User: The target is ferrous iron transport protein A from Bacillota: MPLYDREQKSLCQIESLPQVSLLKSLGLRQGAVVSVLSKQPLGGPIVIKIGNRHIAIAKDLADQIEVREMN
The starting minibinder is: MSDEEVKRIAEEVIEIAERAIREGKSEEETDRYVSSEVKRRYGKKLSKDDWYKLAYYLSKAGFPVAVVMPEEDDNNPEIKLDVRKLYERLQ

Predicted complex (target, then binder):
Amino acid sequence: MPLYDREQKSLCQIESLPQVSLLKSLGLRQGAVVSVLSKQPLGGPIVIKIGNRHIAIAKDLADQIEVREMN
Amino acid sequence: MSDEEVKRIAEEVIEIAERAIREGKSEEETDRYVSSEVKRRYGKKLSKDDWYKLAYYLSKAGFPVAVVMPEEDDNNPEIKLDVRKLYERLQ
């Protein structure tokens, strides 16, 4: 499921993502655990938490990141 | 800051990246340079919402983008821009 479609407060694990250096520099990789903090309205960025950082990811990029919900 | 002002900053970010590419920087070097320049120019001047708008306008212009915001409010946000399309246009 795309990251952009996840509900607020959900905890997700990254299953796949595009091979882009910007994602690697952010620590976004297969197996990484993120939580969804908020989503900006009208196609705005989705805000996630990874480690001690909050990252706002634009919709087009977040649509390419596949995640699974963690139990 | 107004939407028009943030749009202008987005255009400036693109220009910074284009110049770095024309100077021969690699993709990774350009990413670091853009992040550093934007942080230097705007790191303490933009609100959280301004950074979200900036990411939106850059994405609308066709550039994959993320903004790193430290959990604490007093840290400077950092923008990360994928410049691969600029490399394609400038070859």
């Amino acid at each position: 499921m795309p990251l952009y479609d996840r509900e607020q407060k959900s905890l997700c694990q990254i299953e796949s993502l595009p091979q882009v250096s910007l994602l690697k520099s952010l620590g976004l990789r297969q197996g990484a655990v993120v939580s969804v903090l908020s989503k900006q309205p009208l196609g705005g960025p989705i805000v996630i938490k990874i480690g001690n950082r909050h990252i706002a990811i634009a919709k087009d990029l977040a649509d390419q990141i596949e995640v699974r919900e963690m139990n | 800051m107004s939407d028009e002002e943030v749009k202008r900053i987005a255009e400036e970010v693109i220009e910074i990246a284009e110049r770095a590419i024309r100077e021969g920087k690699s993709e990774e070097e350009t990413d670091r340079y853009v992040s550093s320049e934007v942080k230097r120019r705007y790191g303490k001047k933009l609100s959280k919402d301004d950074w979200y708008k900036l990411a939106y306008y850059l994405s609308k212009a066709g550039f994959p983008v993320a903004v790193v915001m430290p959990e604490e409010d007093d840290n400077n946000p950092e923008i990360k821009l994928d410049v691969r399309k600029l490399y394609e246009r400038l070859q």

Expert: Every structure and change in binding described here is a prediction, not a measurement.

User: What does the binder mutation V67->A do?

Expert: V67, in the first strand, shares a backbone hydrogen bond with target A56. The variant ranks lower than the start. That bond survives, but the binder's third helix loses contact with target P45, G43 and D60, so valine may help seat the helix.

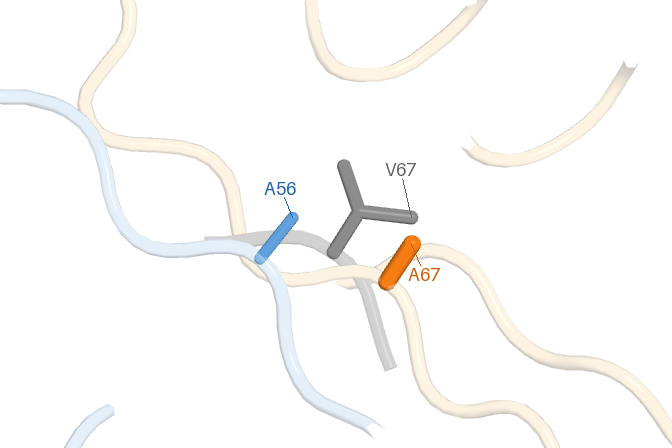
V67->A beside target A56, with the old side chain gray, the new one orange and target residues blue. Only one of the repeated predictions is pictured each time, with dashes for its possible hydrogen bonds; some don't hold up in repeat predictions, and the text doesn't count them.

User: What about V65->W with E71->Y?

Expert: Strand residue V65 pairs with target A58, while loop residue E71 forms a salt bridge with target K49 and touches target H54. Predicted binding is greatly reduced. W65 keeps the pairing, Y71 only grazes target R53, and the third helix loses some packing. Either bulky ring could be responsible.

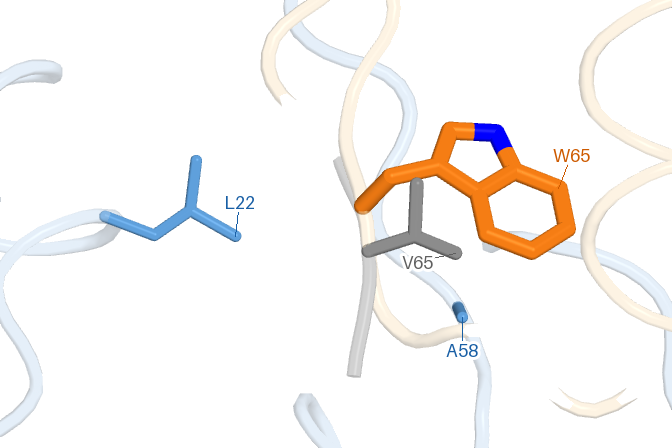
V65->W with target L22 and A58.

User: And E71->G with D82->H?

Expert: E71 engages target K49 and H54, and loop residue D82 touches target V20. The pair underperforms in silico. G71 bonds to the backbone of target N52, and H82 reaches target V20, L22 and L61, but these gains may not offset the lost salt bridge and helix contacts.

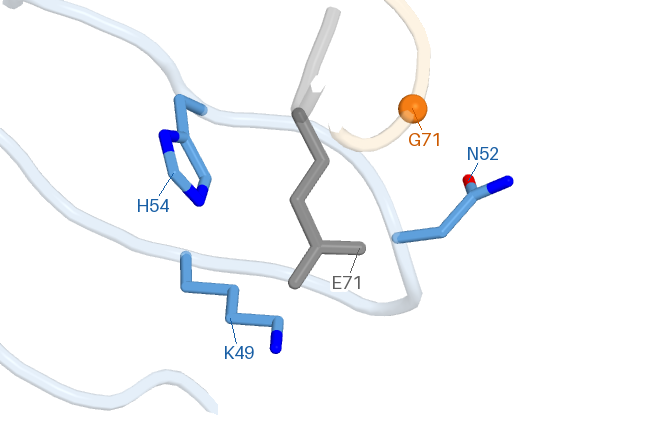
E71->G with target K49, N52 and H54.

User: How does E72->G fare?

Expert: E72 sits in a loop without lasting target contact. This variant ranks higher and becomes the working design. Glycine has no steady partner either, but neighboring E71 now rests against target N52, perhaps because the loop bends more freely.

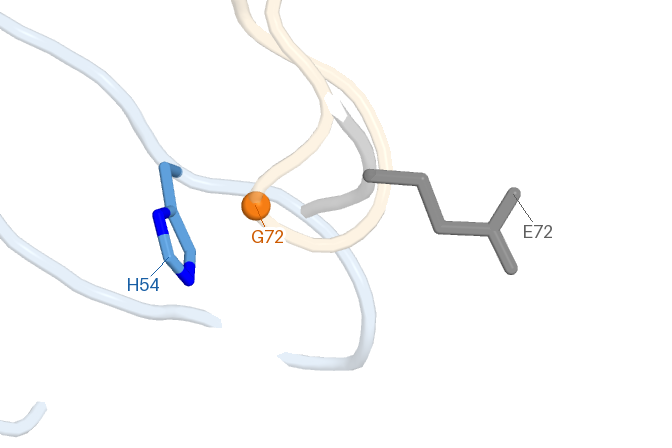
E72->G near target H54, with the old binder overlaid on the new pose.

User: What if Y52->I and E71->D are added?

Expert: Y52, in the third helix, lies against target Q40, P45, V47 and A56, and E71 pairs with target N52. Predicted binding is reduced. The binder shifts, I52 retains only target Q40, and D71 hydrogen-bonds to target H54. Isoleucine probably cannot cover this largely nonpolar patch as a ring does, though its effect is not isolated.

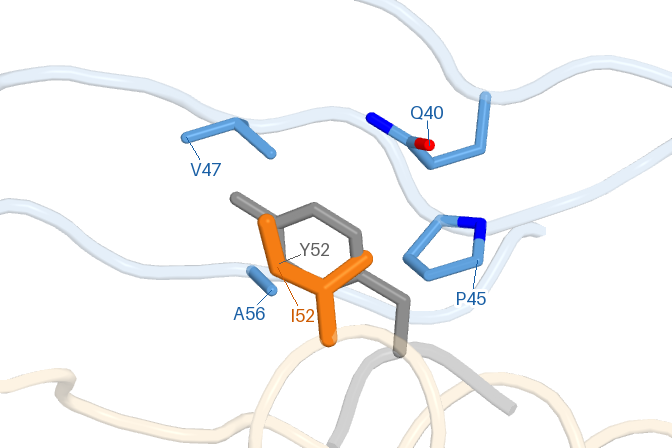
Y52->I with target Q40, P45, V47 and A56.

User: And R19->E with M69->F?

Expert: R19, in the first helix, has no steady target contact, while strand residue M69 pairs with the backbone of target H54. This variant strongly outperforms the working design in silico, and both mutations carry forward. F69 keeps the pairing and also presses against that histidine, while E71 releases target N52. The aromatic packing is a plausible cause, but E19 may contribute.

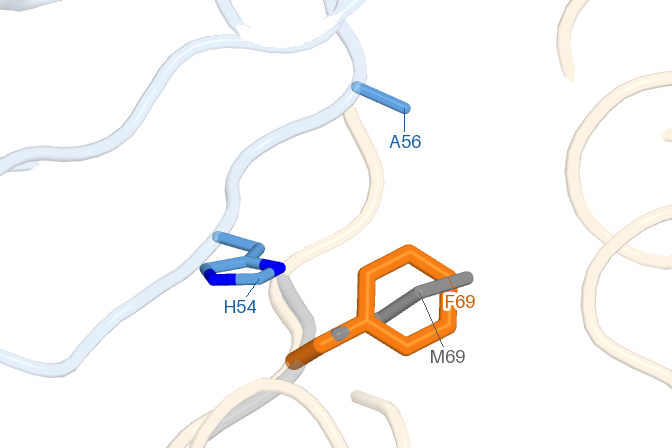
M69->F with target H54 and A56.

User: What does S59->D do?

Expert: S59, in the third helix, brushes target A58 and D60. The mutation is predicted to be harmful. Aspartate hydrogen-bonds to the backbone of target K59 and D60, but sits near the latter's negative charge, and binder A66 loses target I57. Those costs may outweigh the new bonds.

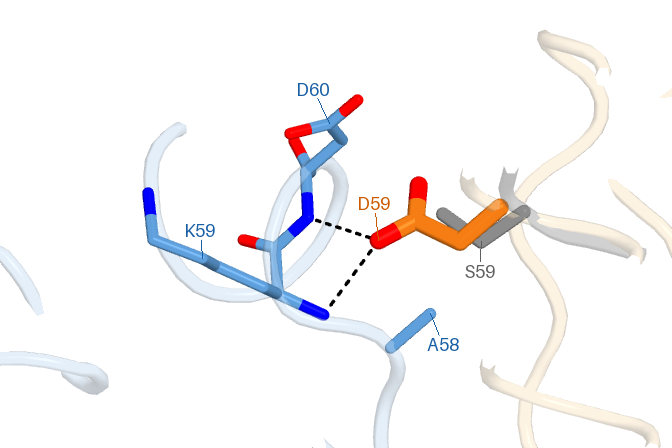
S59->D with target A58, K59 and D60.

User: And F69->E?

Expert: F69 pairs with and leans on target H54. The variant ranks far lower. Glutamate keeps both interactions, so lost contacts do not explain it; the site probably prefers a nonpolar ring to a charge.

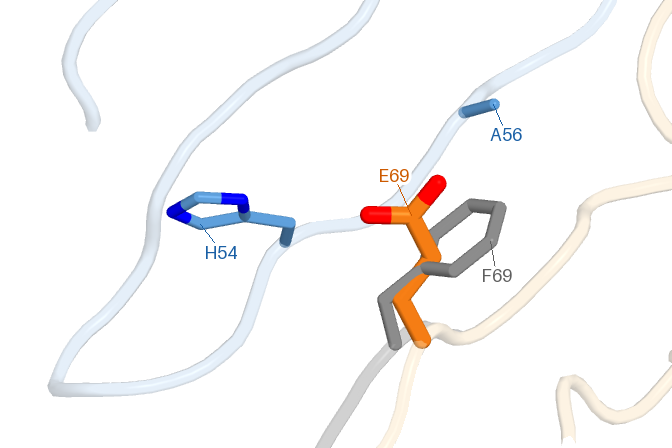
F69->E with target H54 and A56.

User: What about F69->Y, P70->E and D82->E together?

Expert: F69 lies against target H54; in the loops, P70 skims target N52 and R53, and D82 now skims target L22. Predicted binding is sharply reduced. Y69 and E70 keep those contacts, and E82 adds hydrogen bonds to target S21 and L22. The contacts leave the drop unexplained, though the added hydroxyl or lost proline rigidity could matter.

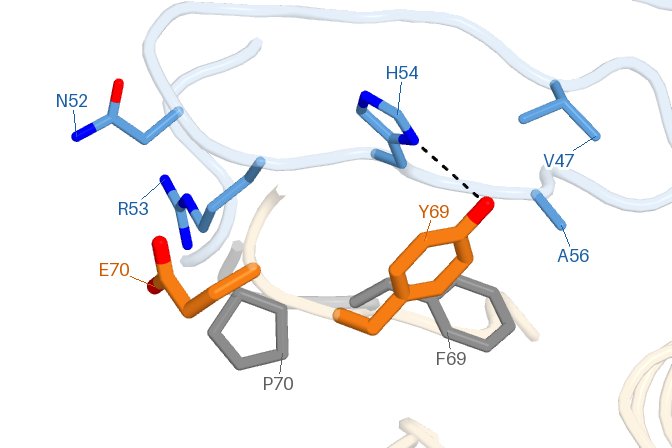
F69->Y and P70->E with target V47, N52, R53, H54 and A56.

User: How does K53->A compare?

Expert: K53, in the third helix, has no steady target partner. The mutation is predicted to be harmless, but is not kept. Alanine makes no lasting contact either, suggesting that this charge is dispensable.

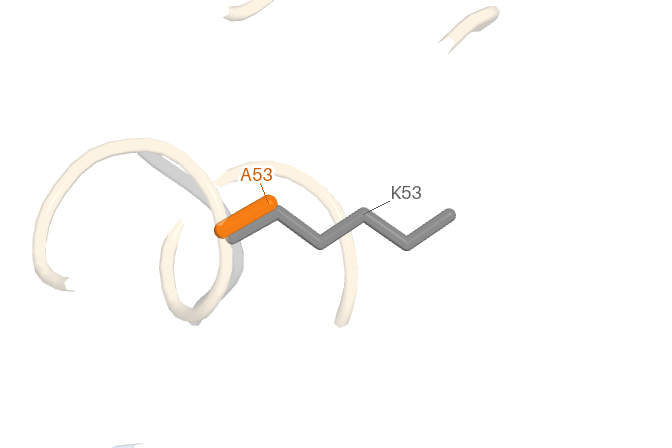
K53->A, with no target residue close enough to draw.

User: And P77->A?

Expert: Loop residue P77 also lacks a stable target contact. Predicted binding is essentially unchanged, and the working design stays. A77 remains off the interface, where proline's stiffness seems unnecessary.

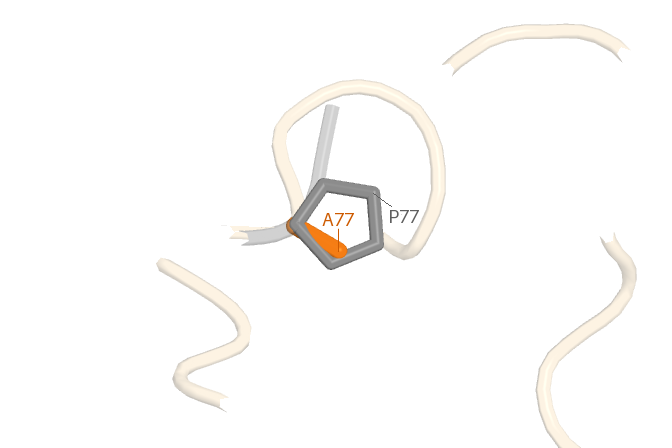
P77->A, with no target residue within drawing range.

User: What about L81->I?

Expert: L81, in the second strand, grazes target L22. The variant ranks about the same and is not adopted. Isoleucine touches just as lightly, as expected for a similar nonpolar side chain.

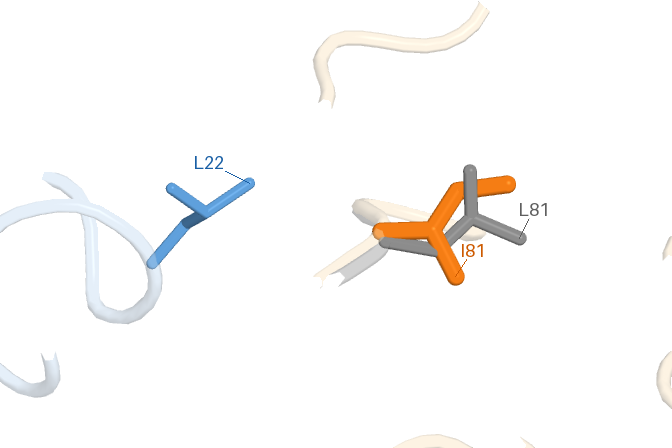
L81->I with target L22.

User: And V67->A with G72->D?

Expert: V67 pairs with target A56, and G72 brushes target N52 and H54. Together the mutations are predicted to be very harmful. The pairing holds, but D72 has no steady contact and binder A66 loses target I57. V67->A already ranks lower alone on the starting design, and losing glycine's flexibility may add to the cost.

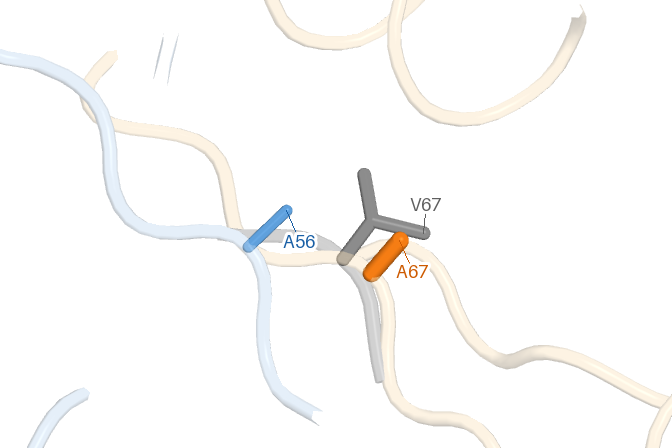
V67->A with target A56.

User: What happens with F69->S, D82->V and R84->K?

Expert: F69 rests on target H54, D82 grazes target L22, and R84, in the fourth helix, touches target V20. The variant underperforms badly in silico. V82 settles against target L22, but S69 keeps only its backbone bond and K84 loses contact. Removing the ring is a likely contributor.

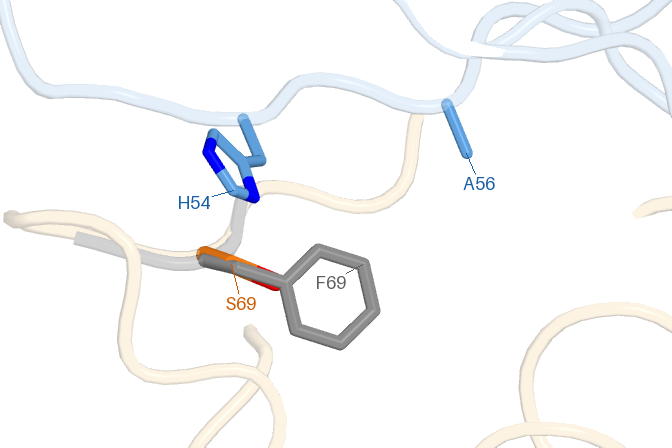
F69->S with target H54 and A56.

User: And Y56->F?

Expert: Y56, in the third helix, covers target G43. Predicted binding is about unchanged, so tyrosine stays. Phenylalanine covers the same glycine, suggesting that the hydroxyl adds little.

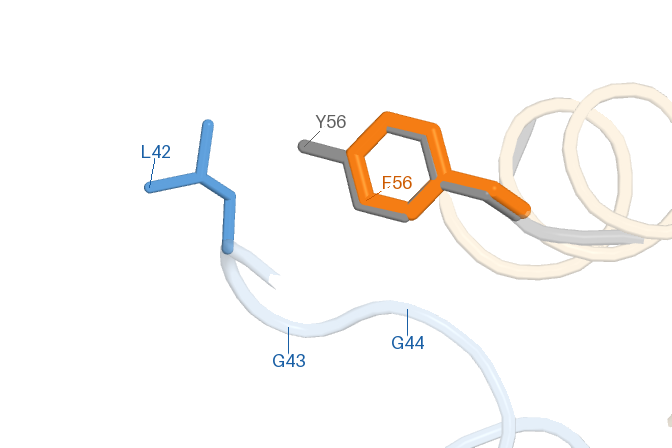
Y56->F with target L42, G43 and G44.

User: What about A66->M, F69->E and K80->W?

Expert: These strand residues touch target I57, H54 and L22, respectively. The combination ranks far lower. M66 spreads across target L22, L23, L26, I55, I57 and L61, E69 adds a hydrogen bond to target H54, and W80 stays on target L22. F69->E alone causes a large predicted drop, so it may mask whatever the others do.

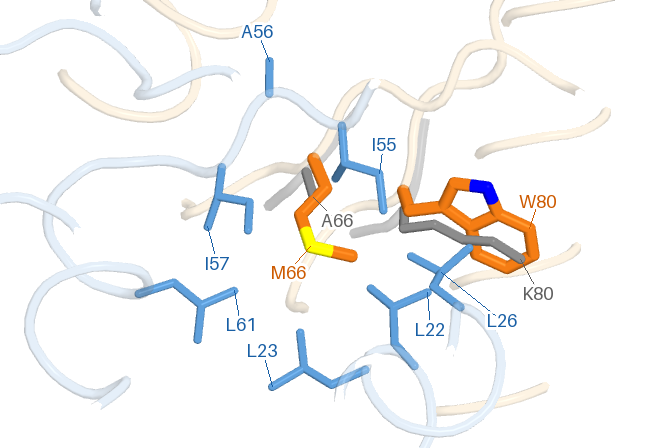
A66->M and K80->W with target L22, L23, L26, I55, A56, I57 and L61.

User: And E27->L, S35->A and S59->D?

Expert: E27 and S35, in the second helix, have no steady target contact, while S59 brushes target A58 and D60. Predicted binding is improved, making this the working design. L27 and A35 stay off the interface, D59 bonds to the backbone of target D60 despite their like charges, and E71 pairs with target N52 again. Since S59->D alone ranks lower, the second-helix mutations probably make the difference, perhaps by stabilizing the fold.

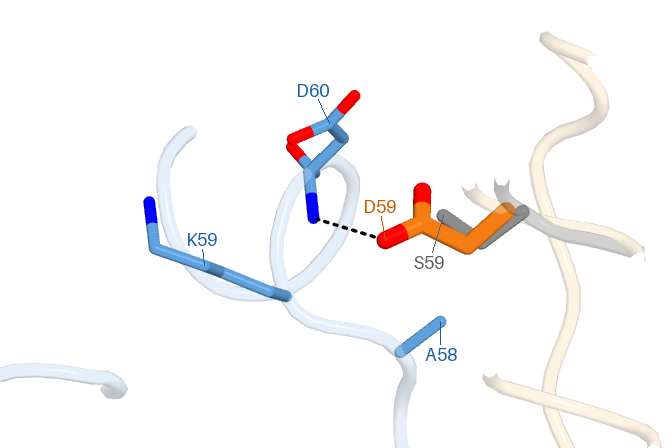
S59->D with target A58, K59 and D60.

User: Which design is best overall?

Expert: The one carrying R19->E, E27->L, S35->A, S59->D, M69->F and E72->G ranks far above the start, with a confidently predicted interface: MSDEEVKRIAEEVIEIAEEAIREGKSLEETDRYVASEVKRRYGKKLSKDDWYKLAYYLDKAGFPVAVVFPEGDDNNPEIKLDVRKLYERLQ

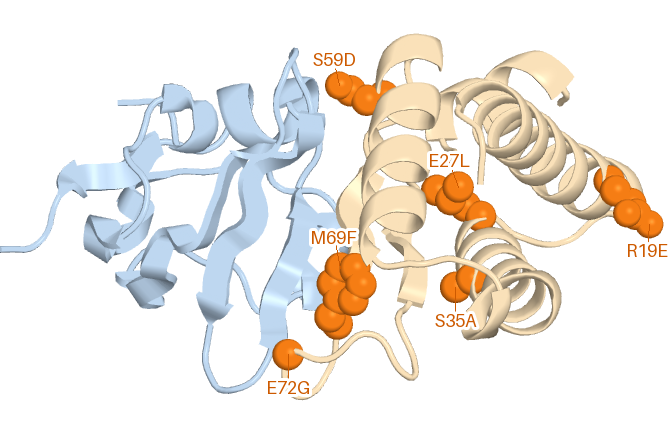
The final complex, with the target pale blue, the binder pale orange and side chains that differ from the start as orange spheres.

User: What does this target want from a binder?

Expert: The predictions favor a strand that pairs binder V65, V67 and F69 with the backbone of target A58, A56 and H54, followed by a flexible loop whose E71 and G72 bond to target N52. They prefer valine to alanine at binder position 67, phenylalanine at 69 and glycine at 72.

Around that strand, binder Y52 covers target Q40, P45, V47 and A56, and tyrosine or phenylalanine at 56 covers target G43. Binder A66 and K80 meet the nonpolar target residues I57 and L22. Binder D59 is favored only alongside the second-helix mutations.

The predictions argue against glutamate at 69 and, less certainly because other mutations accompany them, against serine or tyrosine there, isoleucine at 52 and tryptophan at 65. Extra contacts alone do not guarantee better predicted binding.